Stepwise edits to a minibinder against 4-carboxymuconolactone decarboxylase

A single tryptophan stands out in a largely polar, helical site on 4-carboxymuconolactone decarboxylase from Alphaproteobacteria, the target of an 83-residue minibinder. Nothing was measured in a laboratory; all structures and effects were computed.

Target sequence: MDDKDRYDAGMKVRRGVLGDAHVDRSLTKISDFNGDFQNFITRYAWGEVWTDTTLDRKTRSCMVLSTMIALNRIDEFKLHVKAAFNNGLTKDDIRAVIKQAAVYCGVPAGNSATHWAEEVFAQMEKDGHKF

Starting binder: GSEEISAAIKADLLAFMRERAVEFEALLDEKNAPEGDRKAFERFRGYVEAGDLKNAQEALRRFLDESPALKDEVDDDTDPLLI

Modelled complex:
Amino acid sequence: MDDKDRYDAGMKVRRGVLGDAHVDRSLTKISDFNGDFQNFITRYAWGEVWTDTTLDRKTRSCMVLSTMIALNRIDEFKLHVKAAFNNGLTKDDIRAVIKQAAVYCGVPAGNSATHWAEEVFAQMEKDGHKF
Amino acid sequence: GSEEISAAIKADLLAFMRERAVEFEALLDEKNAPEGDRKAFERFRGYVEAGDLKNAQEALRRFLDESPALKDEVDDDTDPLLI
Repeated sequence: MDDKDRYDAGMKVRRGVLGDAHVDRSLTKISDFNGDFQNFITRYAWGEVWTDTTLDRKTRSCMVLSTMIALNRIDEFKLHVKAAFNNGLTKDDIRAVIKQAAVYCGVPAGNSATHWAEEVFAQMEKDGHKF
Repeated sequence: GSEEISAAIKADLLAFMRERAVEFEALLDEKNAPEGDRKAFERFRGYVEAGDLKNAQEALRRFLDESPALKDEVDDDTDPLLI
């Protein structure tokens, strides 16, 4: 796979996972300083890792949610709660991931993740999403 | 911004924007979008065709923000560079 093919595959899966609206807006924010790192992300995070079907998108989504809870990456956690519905997760799946993460990260982390997920669900309902 | 983007990054973005423009035009046609949305899109496409990335980025931002045809895809204040 050459670099252009990897970039194209990366953008396709990035749009599938995060949604077209999110990716379209990212194009407006690419600058001289951040552009190289964003290309690295598109080619290798999305084009190399997320395209590997050894783990399906649902499994990868659960892993990302748990990792963001463990690292206390609130903004990325909230992004991936919304993205989870593009990856085949339900609210029940997200609840189960939060409980699993709390076993290993602690109840306060799980409690915070529960609150953040509820904020995302509320915003999605305001935007017309039906659960 | 006024910052210059490297030729390689510019080429990747413009190529992707050209492909996305085809999809936007199809979406606007499907939704029978109003003239304002189409004019905003045409400004974006014009800058992409001219290779003018900075103005293409600004025109895209305005198109995404202001087009009623795209309102079902309204995003929150999330940083769009997050992954």

In the starting model, binder helices 1 and 3 lay against the target, and the C-terminal tail reached that tryptophan, Trp46. Each step edited the best design so far and was compared with it.

In step 1, I9V+L13A+Q57E+P80Y made much poorer binding likely. Binder Ile9 and Leu13 had touched target Gly35 and Ile30, Gln57 had hydrogen-bonded to the target backbone at Leu27 and Ile30, and Pro80 had rested on target Arg25, Ser26 and Lys29. The variant could not be placed reliably, leaving the cause unresolved.

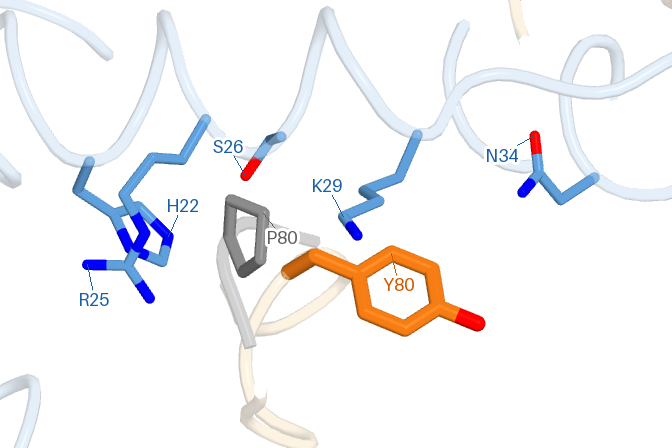
P80Y is shown near target His22, Arg25, Ser26 and Lys29, with the old side chain gray, the new one orange and target residues blue. Only one of the repeated predictions is pictured each time, with dashes for its possible hydrogen bonds; only those that persist from model to model count as bonds in the text.

The step 2 variant, E4F+L60K+L64D+L82Y, was predicted to bind far less strongly. Binder Leu60 had covered target Leu27 and Thr28, Leu64 target Asp24 and Arg25, and Leu82 target Asp75 and Glu76. No dependable complex emerged, but replacing two packing leucines with charged residues may have spoiled the contact face of helix 3.

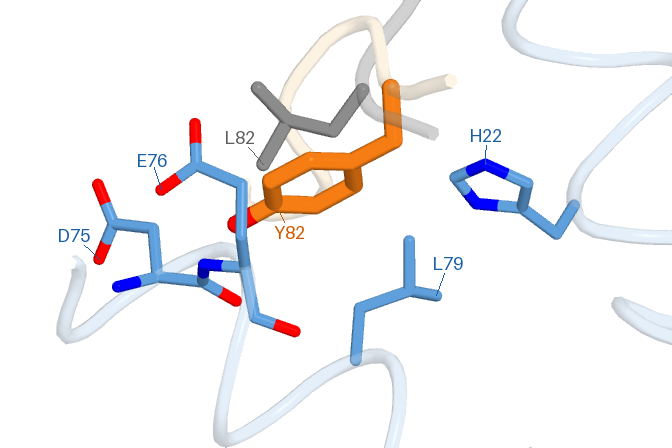
L82Y is shown with target His22, Asp75, Glu76 and Leu79.

Following R20P+Q57N+R61D+L64V in step 3, computed affinity decreased sharply. Binder Arg20 had formed salt bridges with target Asp20 and Asp24, while the other three residues had lined the target from Asp24 to Ile30. Proline cannot form those bridges and may have distorted helix 1, although the variant's position was too uncertain to tell.

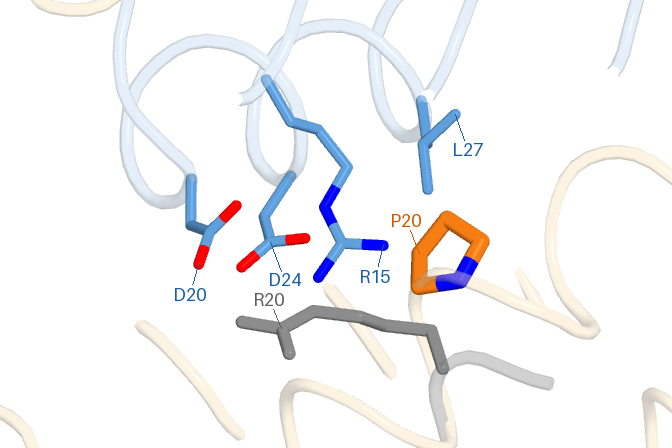
R20P is overlaid on the earlier pose beside target Arg15, Asp20 and Asp24.

The binder bearing D12E+F16D+L53F+L81F, in step 4, outperformed the starting design in predicted binding and became the best design so far. Its longer Glu12 stayed on target Tyr7 and added a hydrogen bond to Asn39 and a salt bridge to Arg43. Binder Asp16 paired with target Arg15, where phenylalanine had only packed. Binder Phe53 reached target Ile30, and Phe81 added target Ile30 and Asn34 to the leucine's contacts. Charge pairing and fuller packing may both have helped, but no edit was isolated.

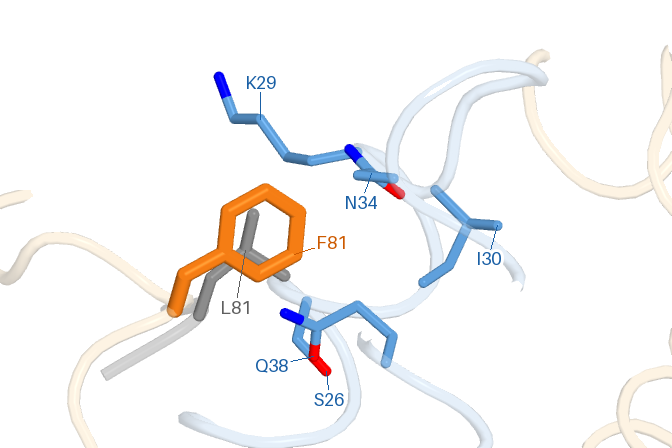
L81F is shown with target Ser26, Lys29, Ile30, Asn34 and Gln38.

Step 5, I9E+Q57A+D65F+D75E, was predicted to be strongly affinity-reducing. Binder Glu9 put a negative charge beside target Asp36, where isoleucine had packed, and Ala57 lost the hydrogen bonds to the target backbone. Binder Phe65 traded a salt bridge with target Arg25 for packing, and Glu75 left target Ala21. Repulsion and lost polar contacts probably combined.

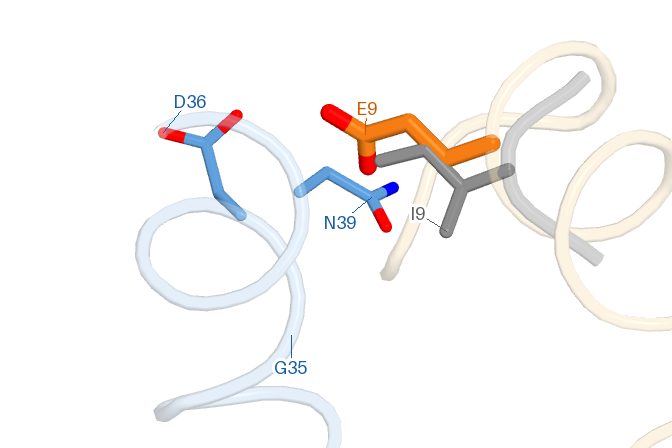
I9E is shown with target Gly35, Asp36 and Asn39.

With E12Y+L13E+Q57F+F81M in step 6, binding was expected to be far poorer. Binder Tyr12 gave up the polar links to target Asn39 and Arg43, and Glu13, like leucine, only grazed the target. Binder Phe57 met target Ile30 without hydrogen bonding, while Met81 no longer reached target Ile30 or Asn34.

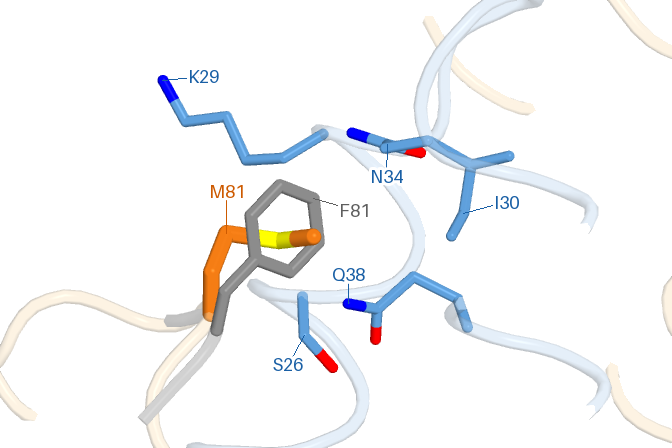
F81M is shown with target Ser26, Lys29, Ile30, Asn34 and Gln38.

Modelled affinity was roughly maintained after D79E+F81R in step 7, and the edits were not kept. Binder residue 79 remained peripheral. Binder Arg81 left the phenylalanine's patch to lie on target Leu79 and pair with target Asp75. That salt bridge may have offset the lost packing and the tail's lost hydrogen bonds to target His22.

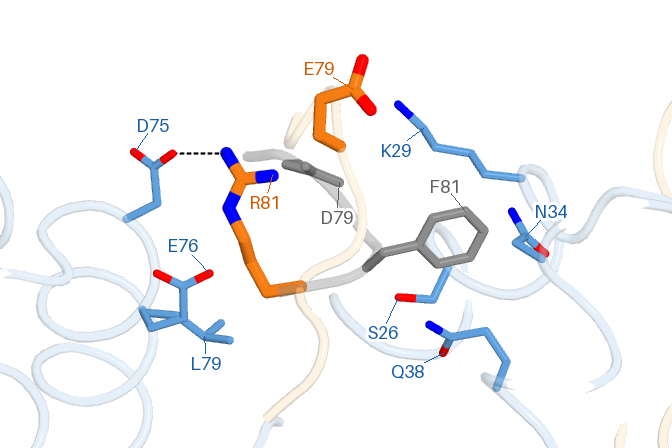
D79E+F81R is shown with target Lys29, Gln38, Asp75 and Leu79.

In step 8, the I5M+L13P variant was predicted to bind more strongly and was carried forward. Binder Pro13 settled against target Tyr7 and Ile30, which leucine had only brushed, whereas Met5 gave up isoleucine's contacts with target Asp32 and Gly35. A hydrogen bond to target Asn39 now came from the backbone of binder Ile9 instead of from Glu12. Proline usually strains a helix, but here it may have allowed a closer fit; neither edit was tried alone.

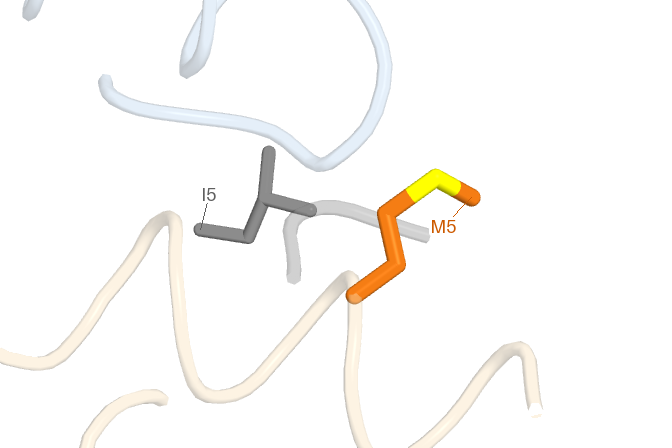
I5M is shown with the earlier binder overlaid on the variant's pose and no target residue near enough to draw.

The binder bearing I9E+F53M, in step 9, fell far short of the best design so far in predicted binding. Its Glu9 again approached the like charge of target Asp36 and lost the contacts with Gly35 and Asn39. Binder Met53 scarcely reached target Ile30, on which the aromatic ring had rested.

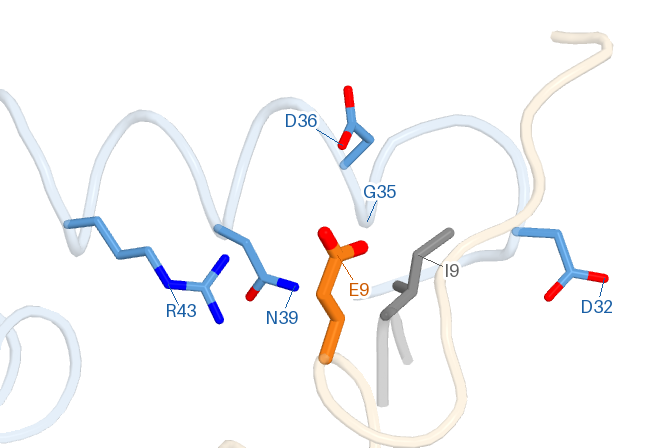
I9E is shown with target Asp32, Gly35, Asp36 and Asn39.

Step 10, M17T+R20F, was computed to be strongly affinity-reducing. Binder Met17 had covered target Leu27, and Arg20 had bridged target Asp20 and Asp24. The variant had no trustworthy placement, but a shorter threonine and an uncharged ring plausibly weakened both contacts.

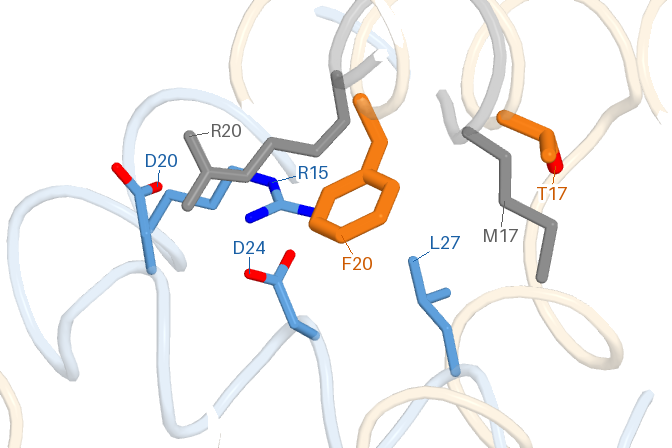
M17T+R20F is overlaid on the earlier pose beside target Asp20, Asp24 and Leu27.

In step 11, G1S+S6A+I9F+D16R made poorer binding likely. Binder Ser1 and Ala6 made no lasting contact, while Phe9 spread onto target Ile30, Ser31 and Asp32. Binder Arg16 exchanged the salt bridge with target Arg15 for one with Asp8, close to the positive target Lys4. The charge reversal may have outweighed the added packing.

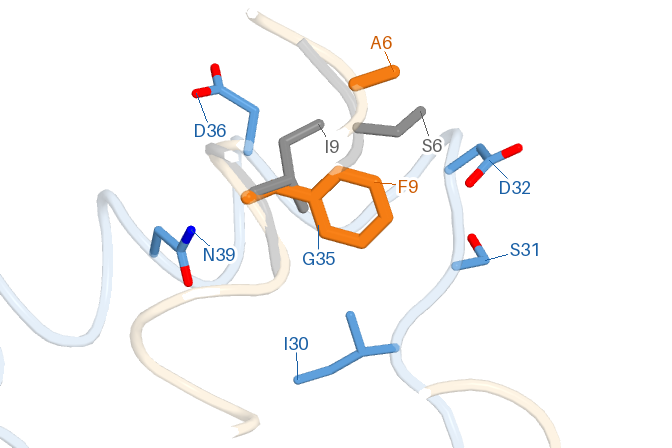
S6A+I9F is shown with target Ile30, Ser31, Asp32 and Gly35.

The step 12 variant, R20I+F81Y, was predicted to bind less strongly. Binder Ile20 touched target Arg15 and Asp24 but formed no salt bridges, and Tyr81 withdrew from target Lys29 and Gln38, only skimming Asn34. Since losing Phe81 had been tolerated in step 7, the missing arginine seemed the likelier cause.

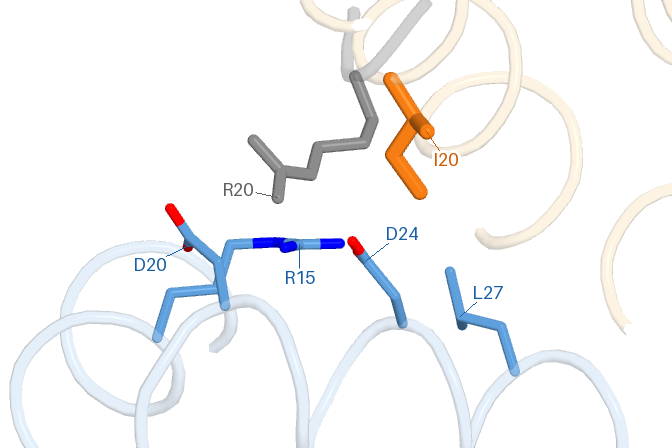
R20I is shown with target Arg15, Asp20, Asp24 and Leu27.

Following R20Y+L60I+D77V+L82V in step 13, computed affinity dropped steeply. Binder Leu60 had contacted target Thr28, Leu82 had contacted target Asp75 and Glu76, and Asp77 had been marginal. No reliable arrangement was found, though removing binder Arg20 was again a plausible contributor.

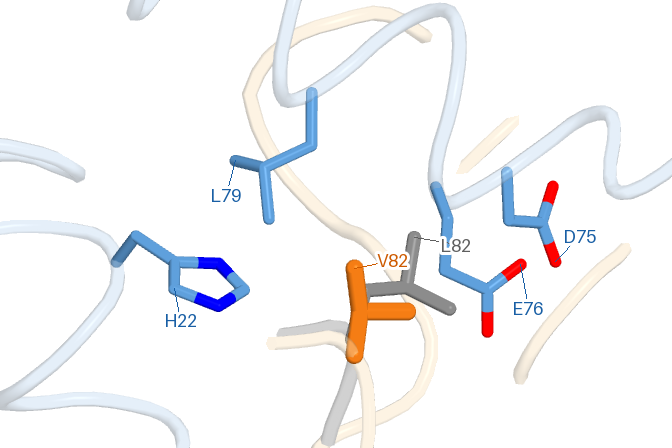
L82V is shown with target His22, Asp75, Glu76 and Leu79.

The binder bearing E12F+P13Y+D16I+Q57L, in step 14, was predicted to underperform by a wide margin. Its Phe12 lay on target Tyr7 and Asn39, and its Tyr13 hydrogen-bonded to the target backbone at Gly35 and Asn39. However, binder Ile16 could not pair with target Arg15, Leu57 lost glutamine's hydrogen bonds, and Arg20 lost its bridge to target Asp20. The new contacts apparently did not compensate.

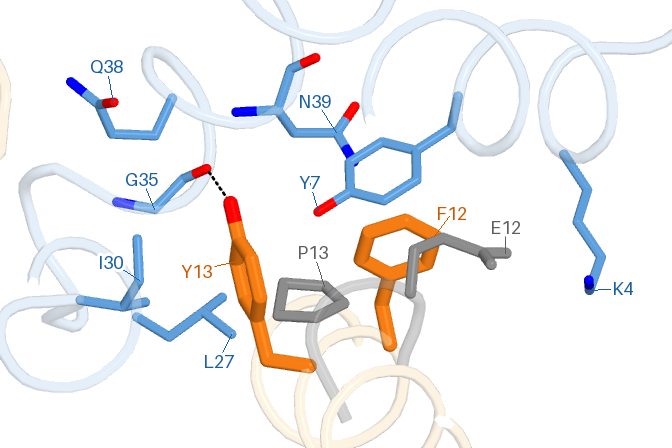
E12F+P13Y is shown with target Tyr7, Leu27, Ile30, Gly35 and Asn39.

Step 15, E12R+F24A+L60Y+E73P, was modelled as strongly affinity-reducing. Binder Arg12 paired with target Asp8, Tyr60 hydrogen-bonded to target Asp24, and Pro73 touched target Asp127. Binder Ala24 lost a faint contact, and Leu64 parted from target Arg25. These mixed changes did not readily explain so large a loss.

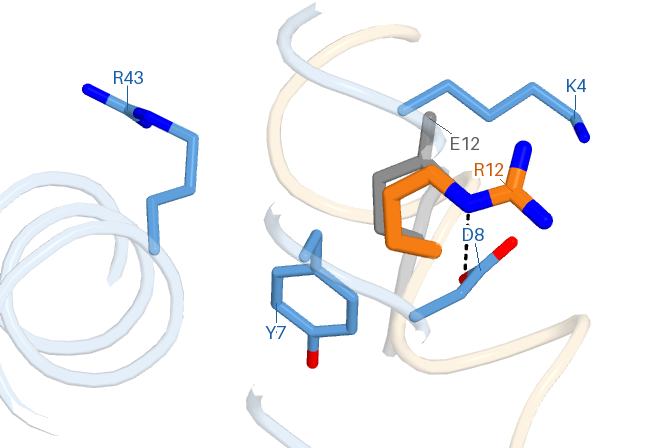
E12R is shown with target Lys4, Tyr7, Asp8 and Arg43.

With D16K+L64K in step 16, binding was expected to be much poorer. Binder Asp16 had paired with target Arg15, and Leu64 had lain against target Asp24 and Arg25. Each lysine would have sat near a target arginine, suggesting repulsion, but the variant's placement was uncertain.

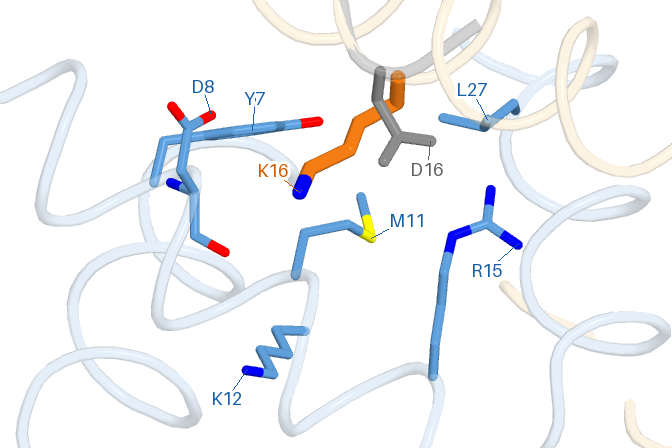
D16K is overlaid on the earlier pose beside target Met11, Lys12 and Arg15.

In step 17, the I9E+P13Y+D65F+P68N variant was predicted to bind far less strongly. Binder Tyr13 met target Leu27 and Ile30 and hydrogen-bonded to the Gly35 backbone, while binder Asn68 stayed off the interface. Binder Glu9 again faced target Asp36, and Phe65 lost the salt bridge to target Arg25, two possible liabilities shared with step 5.

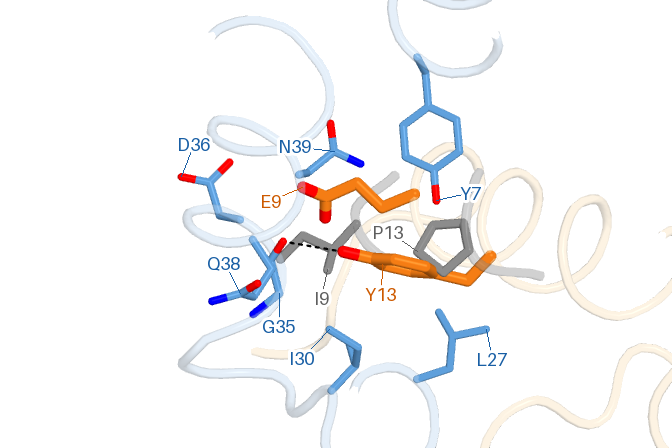
I9E+P13Y is shown with target Leu27, Ile30, Gly35 and Asp36.

Computed affinity decreased greatly after R20M+F53W in step 18. Binder Met20 lay against target Asp24 and Leu27 without salt bridges, whereas Trp53 kept the contact with target Ile30. The lost charge was the more evident explanation, although a cost from the larger ring could not be excluded.

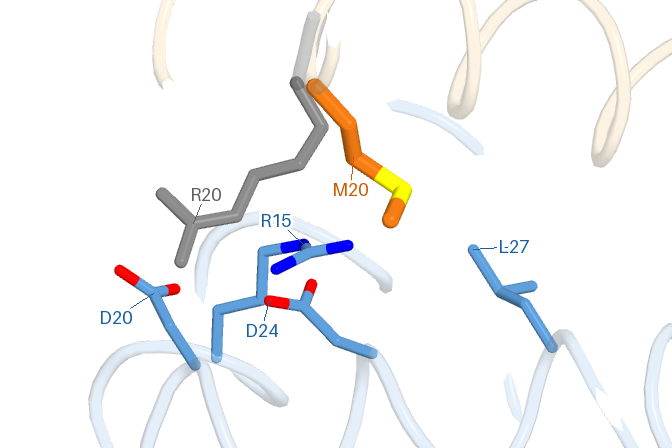
R20M is shown with target Arg15, Asp20, Asp24 and Leu27.

The best design overall came from step 8 and carried I5M+D12E+L13P+F16D+L53F+L81F. Its interface was modelled with confidence, and its predicted binding was far better than at the start.

Final binder: GSEEMSAAIKAEPLADMRERAVEFEALLDEKNAPEGDRKAFERFRGYVEAGDFKNAQEALRRFLDESPALKDEVDDDTDPFLI

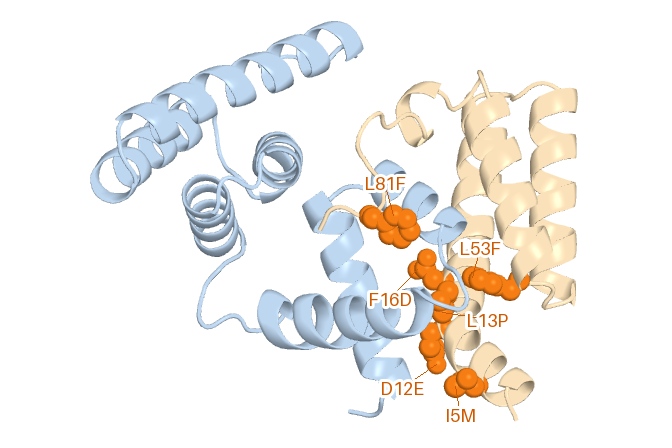
The whole final complex is shown with the target pale blue, the binder pale orange and side chains differing from the start as orange spheres.

On binder helix 1, the predictions favored charges matched to the target: Arg20 against target Asp20 and Asp24, and Asp16 against target Arg15. They also favored nonpolar Ile9 at target Gly35, with Glu12 and compact Pro13 at target Tyr7. On helix 3 they favored aromatic Phe53 on target Ile30, the Gln57 amide bonded to the target backbone, Leu60 and Leu64 along the target helix, and acidic Asp65 opposite target Arg25. The tail held target His22 and His80 through hydrogen bonds, and its position 81 accommodated phenylalanine or, with different partners, arginine.

The predictions disfavored variants that removed binder Arg20 or Gln57, put an acid at position 9 beside target Asp36, made position 16 positive, or charged the helix 3 leucines. Because edits always came in groups, these preferences remained inferences, but added packing repeatedly failed to rescue predicted binding once the binder's helices had lost their key salt bridges or hydrogen bonds.